A protein surface that mixes hydrocarbon side chains with acids and bases sets a binder two tasks at once: shielding the oily parts from water, and doing so without burying a charge that has no partner. The site considered here, on a bacterial peptidase, is such a surface, and the binder is a nanobody of 123 residues. Every structure and outcome below is computed, and none is measured.

Target sequence: MIRNFRSRTLRRLMERGEARRIHPQHRARVRDILVRLNASATPDDMNLPGFRLHPLKGEQAGYWAVTVSANWRVIFRFEEGHAADVDYLDYH

Starting nanobody: EVQLVESGGRLVRTGGSLRLSCAASGFTDSINMMGWFRQAPGKEREVVAAIERSGGFTWHADFVKGRFTISRDNAKNTVYLQMNSLKPEDTAVYYCAASKKFLSLLREDYDYWGQGTQVTVSS

In silico complex, binder last:
Amino acid sequence: MIRNFRSRTLRRLMERGEARRIHPQHRARVRDILVRLNASATPDDMNLPGFRLHPLKGEQAGYWAVTVSANWRVIFRFEEGHAADVDYLDYH
Amino acid sequence: EVQLVESGGRLVRTGGSLRLSCAASGFTDSINMMGWFRQAPGKEREVVAAIERSGGFTWHADFVKGRFTISRDNAKNTVYLQMNSLKPEDTAVYYCAASKKFLSLLREDYDYWGQGTQVTVSS
Repeated sequence: MIRNFRSRTLRRLMERGEARRIHPQHRARVRDILVRLNASATPDDMNLPGFRLHPLKGEQAGYWAVTVSANWRVIFRFEEGHAADVDYLDYH
Repeated sequence: EVQLVESGGRLVRTGGSLRLSCAASGFTDSINMMGWFRQAPGKEREVVAAIERSGGFTWHADFVKGRFTISRDNAKNTVYLQMNSLKPEDTAVYYCAASKKFLSLLREDYDYWGQGTQVTVSS
């Protein structure tokens, strides 16, 4: 399950169904990522075709990223079988 | 209170098609997701497909992609599962379910359940 969000945009989408702050072309992809992440227990559960799952380094060590479009990513970490600190970033 | 009634389950041959319906009644304004789950003998109940009440998002399990399609008729408060290219492995009791949450595929997030409808696919 998703335990919490760092992204206010993603939290509002998940809790209220509000998609206005997400570019229209990304909305379906972001929803698909969140639905699958909410059903995941480990990072490997997100290793799906086209997601380009990869670990992050440096100050974001312990996080994983999946691709939304262009430079946009959903990032997250796992603790105790739950996704945590889910964020939506322009990752360049 | 929300009540869900499934219909359309029957015996079909391999390669056949079937359409399941789920009619929702009662106080449905709080429902944000509806879905189809299935349970084969000796197996755990698993999500097959889900749809947002607004119709803006649909989701299908990988094992049914290209064969099953969830859809909704808001005018009748009815959700459908169109099942094509049926296989013996699809034999199960199919349950309609509804949730007050958004973007949920977890069985635990579904508050309301129908009685189930049996689908049997013969060789």

Numbering runs sequentially along each chain and follows no antibody scheme. All mutations are in the nanobody, and the peptidase's residues are marked "target". Each variant is compared with the template, the best design up to that point.

## Variant 1: L103I

L103 lies in CDR3. The starting nanobody has no reliable placement on the target, so its contacts are unknown. Does L103I weaken predicted binding?

Yes, it does. Isoleucine moves the side chain's branch closer to the backbone, but this variant cannot be placed reliably either, and the cause stays open.

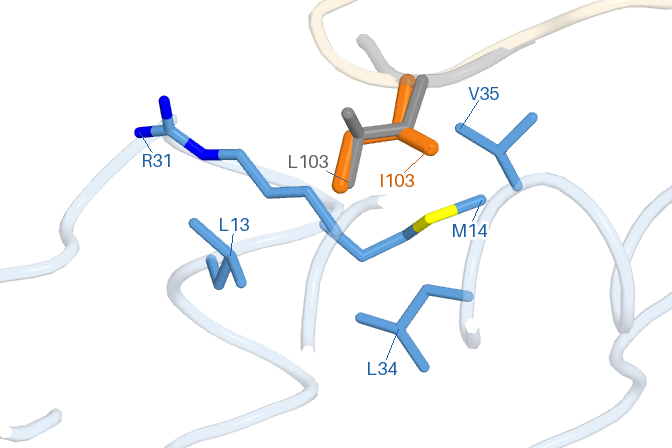
L103I with target L13, M14, R31, L34 and V35; in close-ups the old side chain is gray, the new one orange and target residues blue. The close-ups each come from a single predicted structure, whose polar contacts are dashed; only those that persist from model to model count as bonds in the text.

## Variant 2: S104L

The neighbouring S104 in CDR3 also has no known partners. Would you expect S104L to leave the target bound more firmly than the template does?

No, less firmly, by prediction. A small polar residue becomes larger and oily, but no trustworthy structure shows why that hurts.

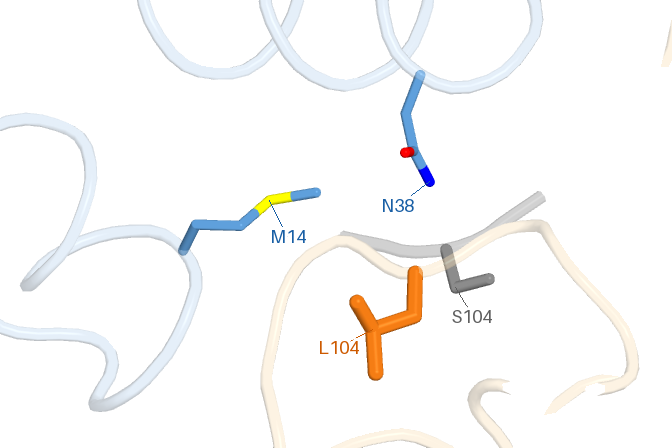
S104L with target M14 and N38.

## Variant 3: E52Y

E52 is a CDR2 acid whose contacts are likewise undefined. Is the nanobody predicted to be a worse binder after E52Y?

Yes, it binds worse in the model. Its placement remains uncertain, so contacts offer no explanation.

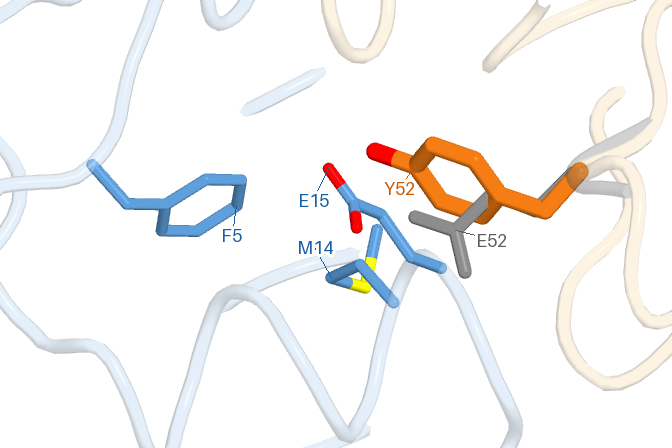
E52Y with target F5, M14 and E15, the old binder superimposed on the new pose.

## Variant 4: G55D

G55, in CDR2 of the still unplaced template, has no side chain. What is G55D likely to do to computed binding?

It is likely to enhance it, and this variant becomes the template. The nanobody now has a credible position, with D55 resting against target R31 and forming a salt bridge to it. That charge pair plausibly helps locate the loop.

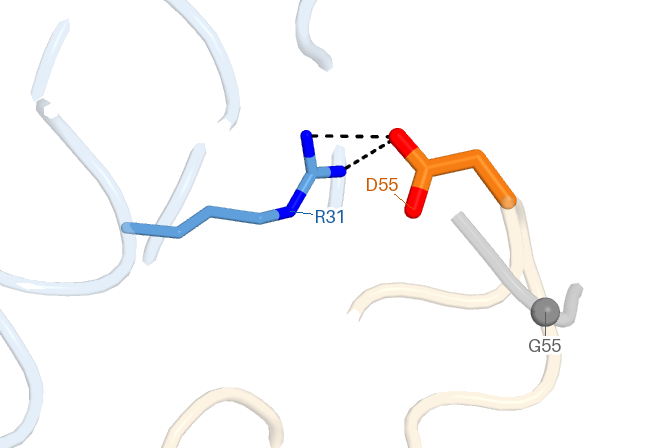
G55D with target R31, the old binder superimposed on the new pose.

## Variant 5: E108R

E108 in CDR3 makes no consistent contact with the target. True or false: E108R changes predicted binding very little.

False; predicted binding improves, and R108 joins D55 in the template. The arginine reaches target M1. The gain need not come from that contact, since simply removing the negative charge may be what helps.

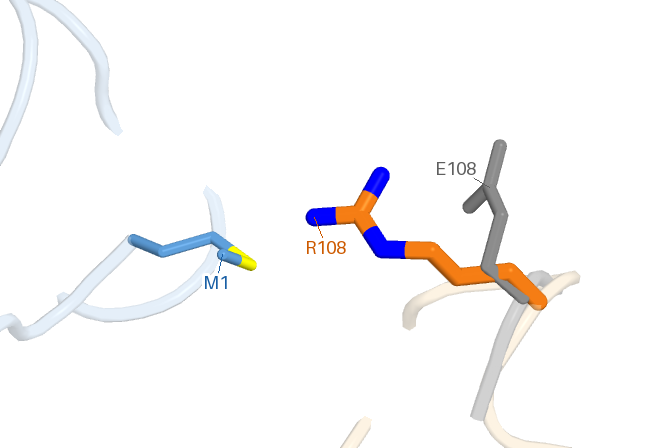
E108R with target M1.

## Variant 6: F102I

F102 in CDR3 lies against target E15, R16 and G17, where a helix gives way to a loop. Does F102I weaken modelled binding?

Yes, greatly. The nanobody no longer has a dependable placement. A flat ring probably covers this helix end in a way that a shorter, branched side chain cannot.

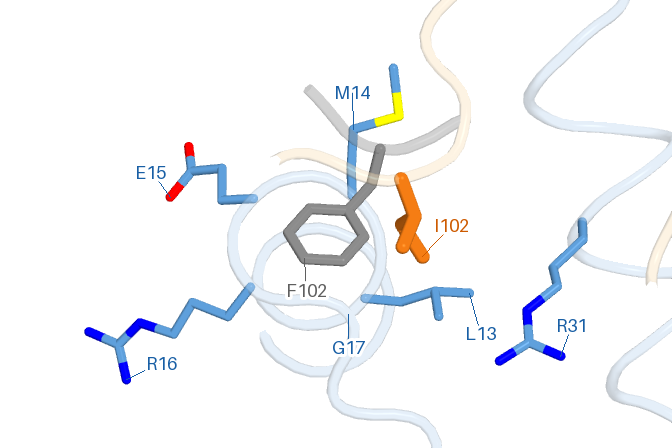
F102I with target L13 through G17 and R31.

## Variant 7: F57L

F57 in CDR2 covers target R31, D32 and V35 along a helix. In your view, does F57L give a firmer predicted hold than the template has?

No, the predicted hold is looser. L57 keeps only target R31, suggesting that leucine is too small to span this stretch. Binder K65 also moves away from the like-charged target R36, but any relief falls short of compensating.

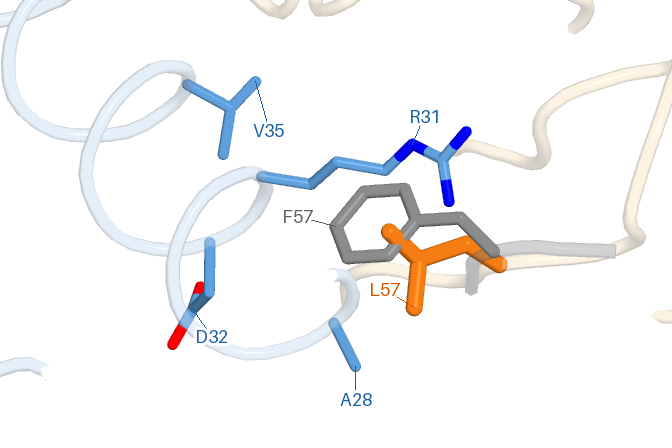
F57L with target A28, R31, D32 and V35.

## Variant 8: F102W

The template's F102 meets target E15, R16 and G17. Does F102W make this a worse binder in the model?

Yes, it is predicted to bind worse. W102 keeps the same partners, but binder F57 loses target D32 and V35. The larger ring may shift the nanobody enough to loosen CDR2.

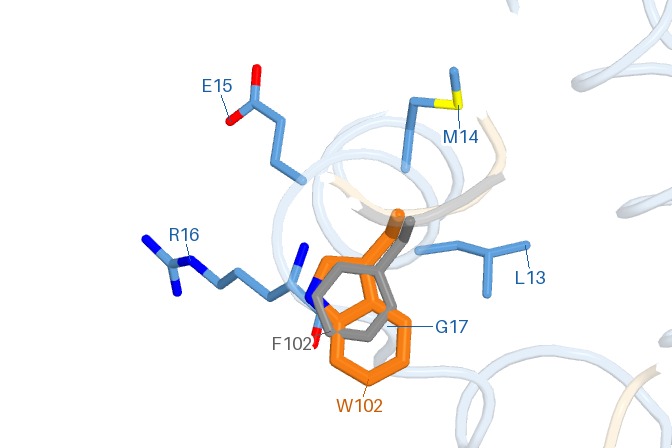
F102W with target L13 through G17.

## Variant 9: F57R/L103V/L105I

F57 covers target R31, D32 and V35. In CDR3, L103 nestles among target L13, M14, R31, L34 and V35, while L105 touches target V35. What is F57R/L103V/L105I expected to do to binding?

It is expected to diminish it sharply, and no reliable placement survives. Arginine near target R31 could be repelled, and valine could underfill the hydrophobic pocket, but no single mutation can be blamed.

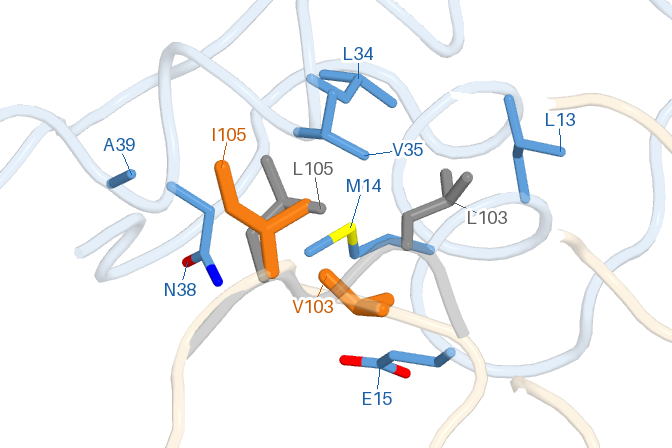
L103V and L105I with target L13, M14, L34, V35 and A39, the variant superimposed on the earlier design's pose.

## Variant 10: D55Y

D55 in CDR2 forms the salt bridge to target R31. True or false: D55Y makes little difference to computed binding.

False; computed binding deteriorates severely, and the nanobody's position becomes uncertain. Tyrosine cannot supply the charge pair, and its rigid bulk may also fit poorly here.

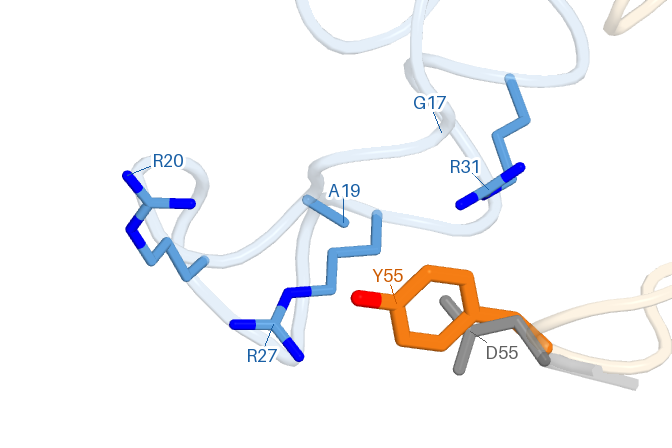
D55Y with target G17, A19, R20, R27 and R31.

## Variant 11: L103K

L103 occupies the pocket lined by target L13, M14, R31, L34 and V35. Does L103K weaken predicted binding?

Yes, by a wide margin, and the complex has no clear arrangement. Burying a positive charge among hydrocarbon side chains, beside an arginine, is probably too costly.

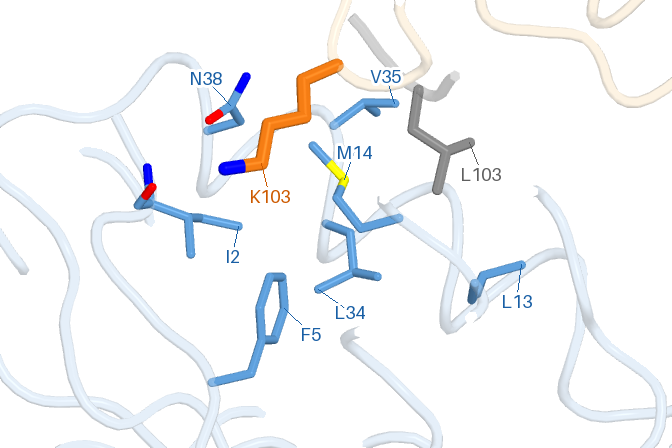
L103K with target I2, F5, L13, M14, L34, V35 and N38, the variant superimposed on the earlier design's pose.

## Variant 12: D55K

D55 pairs its charge with target R31. Do you think D55K leaves the target more firmly bound in the model?

No, less firmly, by prediction. K55 still lies against target R31 but forms no salt bridge, the likely cause of the loss, and binder K65 is no longer near target R36. Lysine costs less than tyrosine does, perhaps because its flexible chain can turn the charge toward water.

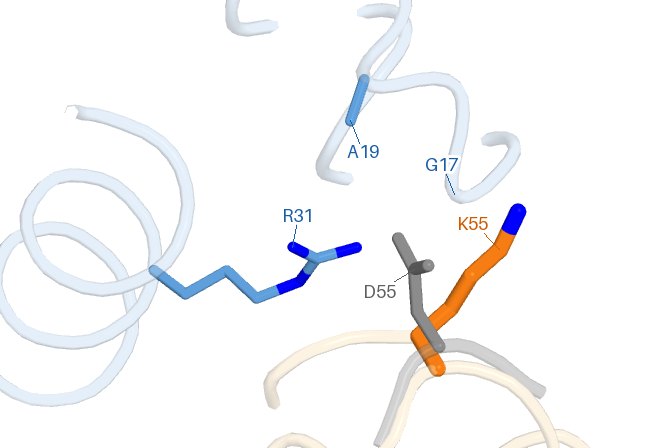
D55K with target G17, A19 and R31.

## Variant 13: R108N

R108 in CDR3 touches target M1. Is the nanobody a worse predicted binder after R108N?

No, it binds about the same in the model, and the template keeps R108. N108 has no consistent target partner, so the contact with target M1 appears dispensable.

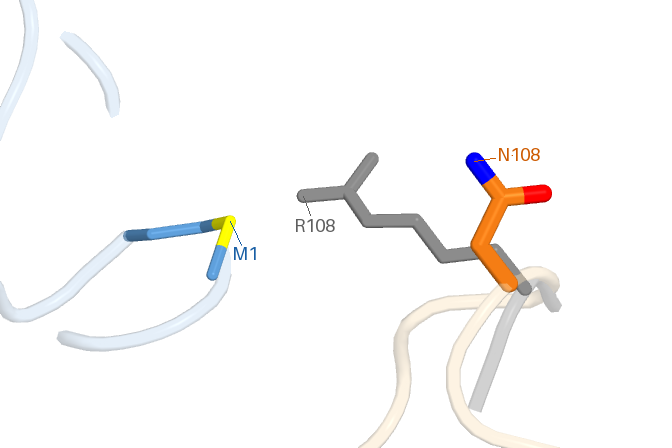
R108N with target M1.

## Variant 14: T28I/F102I/R107E

T28 in CDR1 and R107 in CDR3 have no regular target partners, while F102 covers target E15, R16 and G17. What is T28I/F102I/R107E likely to do to modelled binding?

It is likely to diminish it greatly, and the placement becomes unreliable. F102I alone causes a large loss and could account for this one, leaving the other mutations' effects unknown.

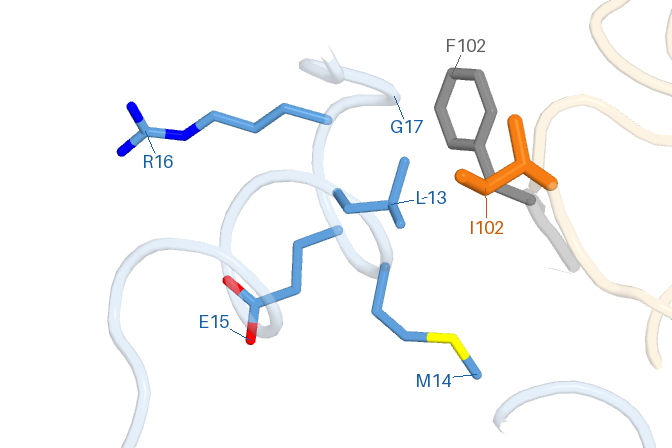
F102I with target L13 through G17.

## Variant 15: R108Y

The template's R108 rests on target M1. True or false: R108Y leaves predicted binding nearly unchanged.

True, and R108 stays. Y108 makes no lasting target contact. Since arginine, asparagine and tyrosine fare alike, the benefit of E108R probably comes from removing glutamate.

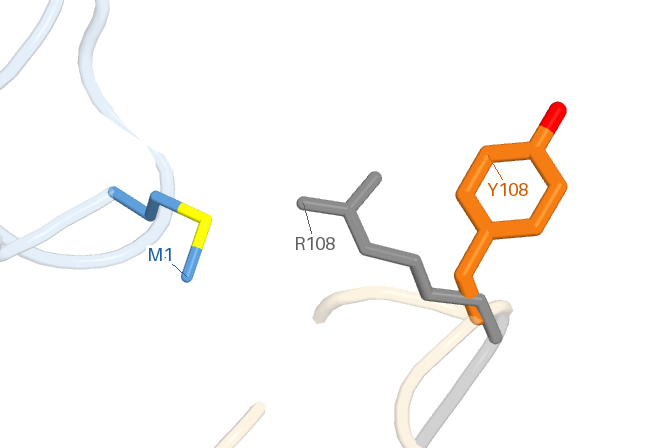
R108Y with target M1.

## Variant 16: L105I

L105 in CDR3 touches target V35. Does L105I on its own weaken computed binding?

No, it strengthens computed binding, and I105 enters the template. It keeps target V35 and adds target A39, a helical turn farther along, so isoleucine's shape seems to suit this surface better. The loss in variant 9 therefore more probably stems from F57R, L103V or both.

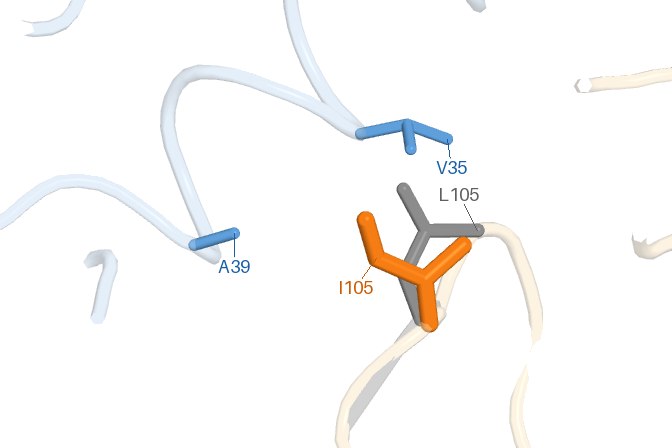
L105I with target V35 and A39.

## Variant 17: F57L

With I105 in place, F57 still covers target R31, D32 and V35. Would you expect F57L to bind the target more firmly than this template does?

No, predicted binding is again less firm. L57 touches target A28 and R31, and binder W59 gains target R36. These additions apparently cannot replace the ring's contacts with target D32 and V35.

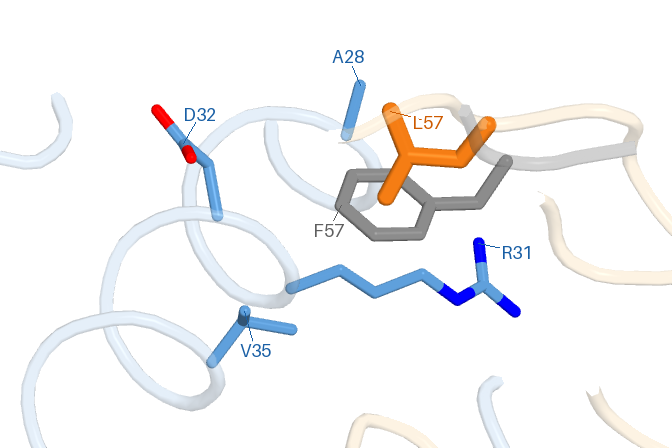
F57L with target A28, R31, D32 and V35.

## Variant 18: E52Q/F57Y/W59I

In CDR2, E52 forms a salt bridge with target R31, F57 covers target R31, D32 and V35, and W59 touches target V35. Is the nanobody predicted to bind worse after E52Q/F57Y/W59I?

No, it is predicted to bind better, and all three mutations enter the template. Q52 only grazes target R31, and I59 keeps target V35. Y57 lies on target R31 and V35 and hydrogen-bonds to both the backbone and side chain of target D32. Those bonds may outweigh the lost salt bridge, though this variant isolates none of its mutations.

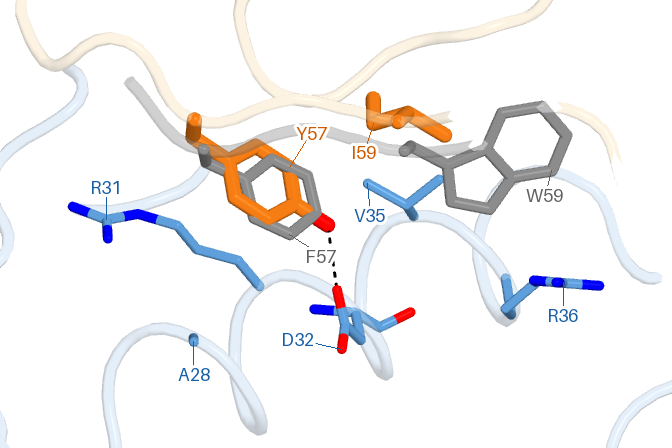
F57Y and W59I with target A28, R31, D32, V35 and R36.

## Variant 19: I59W

I59 in CDR2 touches target V35. What is I59W, which restores tryptophan, expected to do to binding?

Likely nothing, according to the prediction, and the template keeps I59. W59 also meets target V35, so either side chain seems adequate. This points to E52Q, F57Y or their combination as the source of the preceding gain.

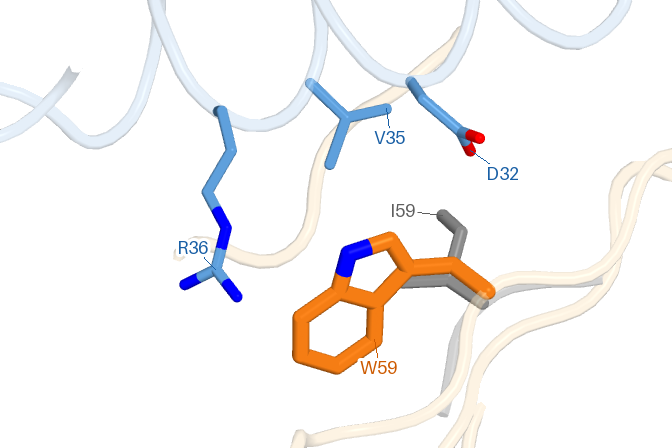
I59W with target D32, V35 and R36.

## The resulting design

The best design overall is variant 18, which carries E52Q/G55D/F57Y/W59I/L105I/E108R. It is predicted to bind far better than the start, through a confidently modelled interface.

Final sequence: EVQLVESGGRLVRTGGSLRLSCAASGFTDSINMMGWFRQAPGKEREVVAAIQRSDGYTIHADFVKGRFTISRDNAKNTVYLQMNSLKPEDTAVYYCAASKKFLSILRRDYDYWGQGTQVTVSS

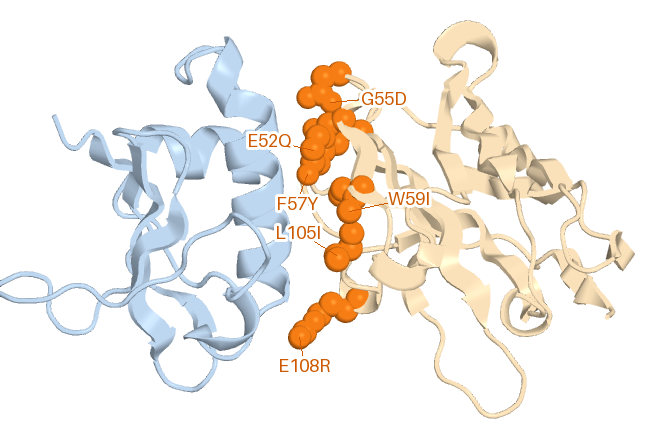
The whole final complex, with the target pale blue, the binder pale orange and side chains that differ from the start as orange spheres.

## What this target wants from a binder

The predictions favor a closely fitted hydrophobic CDR3. Leucine at 103 fills the pocket formed by target L13, M14, R31, L34 and V35, phenylalanine at 102 covers target E15 through G17, and isoleucine at 105 spans target V35 and A39.

In CDR2 they favor aspartate at 55, paired with target R31, and an aromatic ring at 57, where tyrosine can also hydrogen-bond to target D32. Position 59 accepts isoleucine or tryptophan, and the best design manages without an acid at 52. Binder L106 touches target M1 and A39, and framework D62 forms a salt bridge with target R36, but no variant tests either.

The predictions disfavor lysine or isoleucine at binder position 103, isoleucine or tryptophan at 102, leucine at 57, and giving up the acid at 55. At 108 they tolerate arginine, asparagine or tyrosine, and argue against glutamate.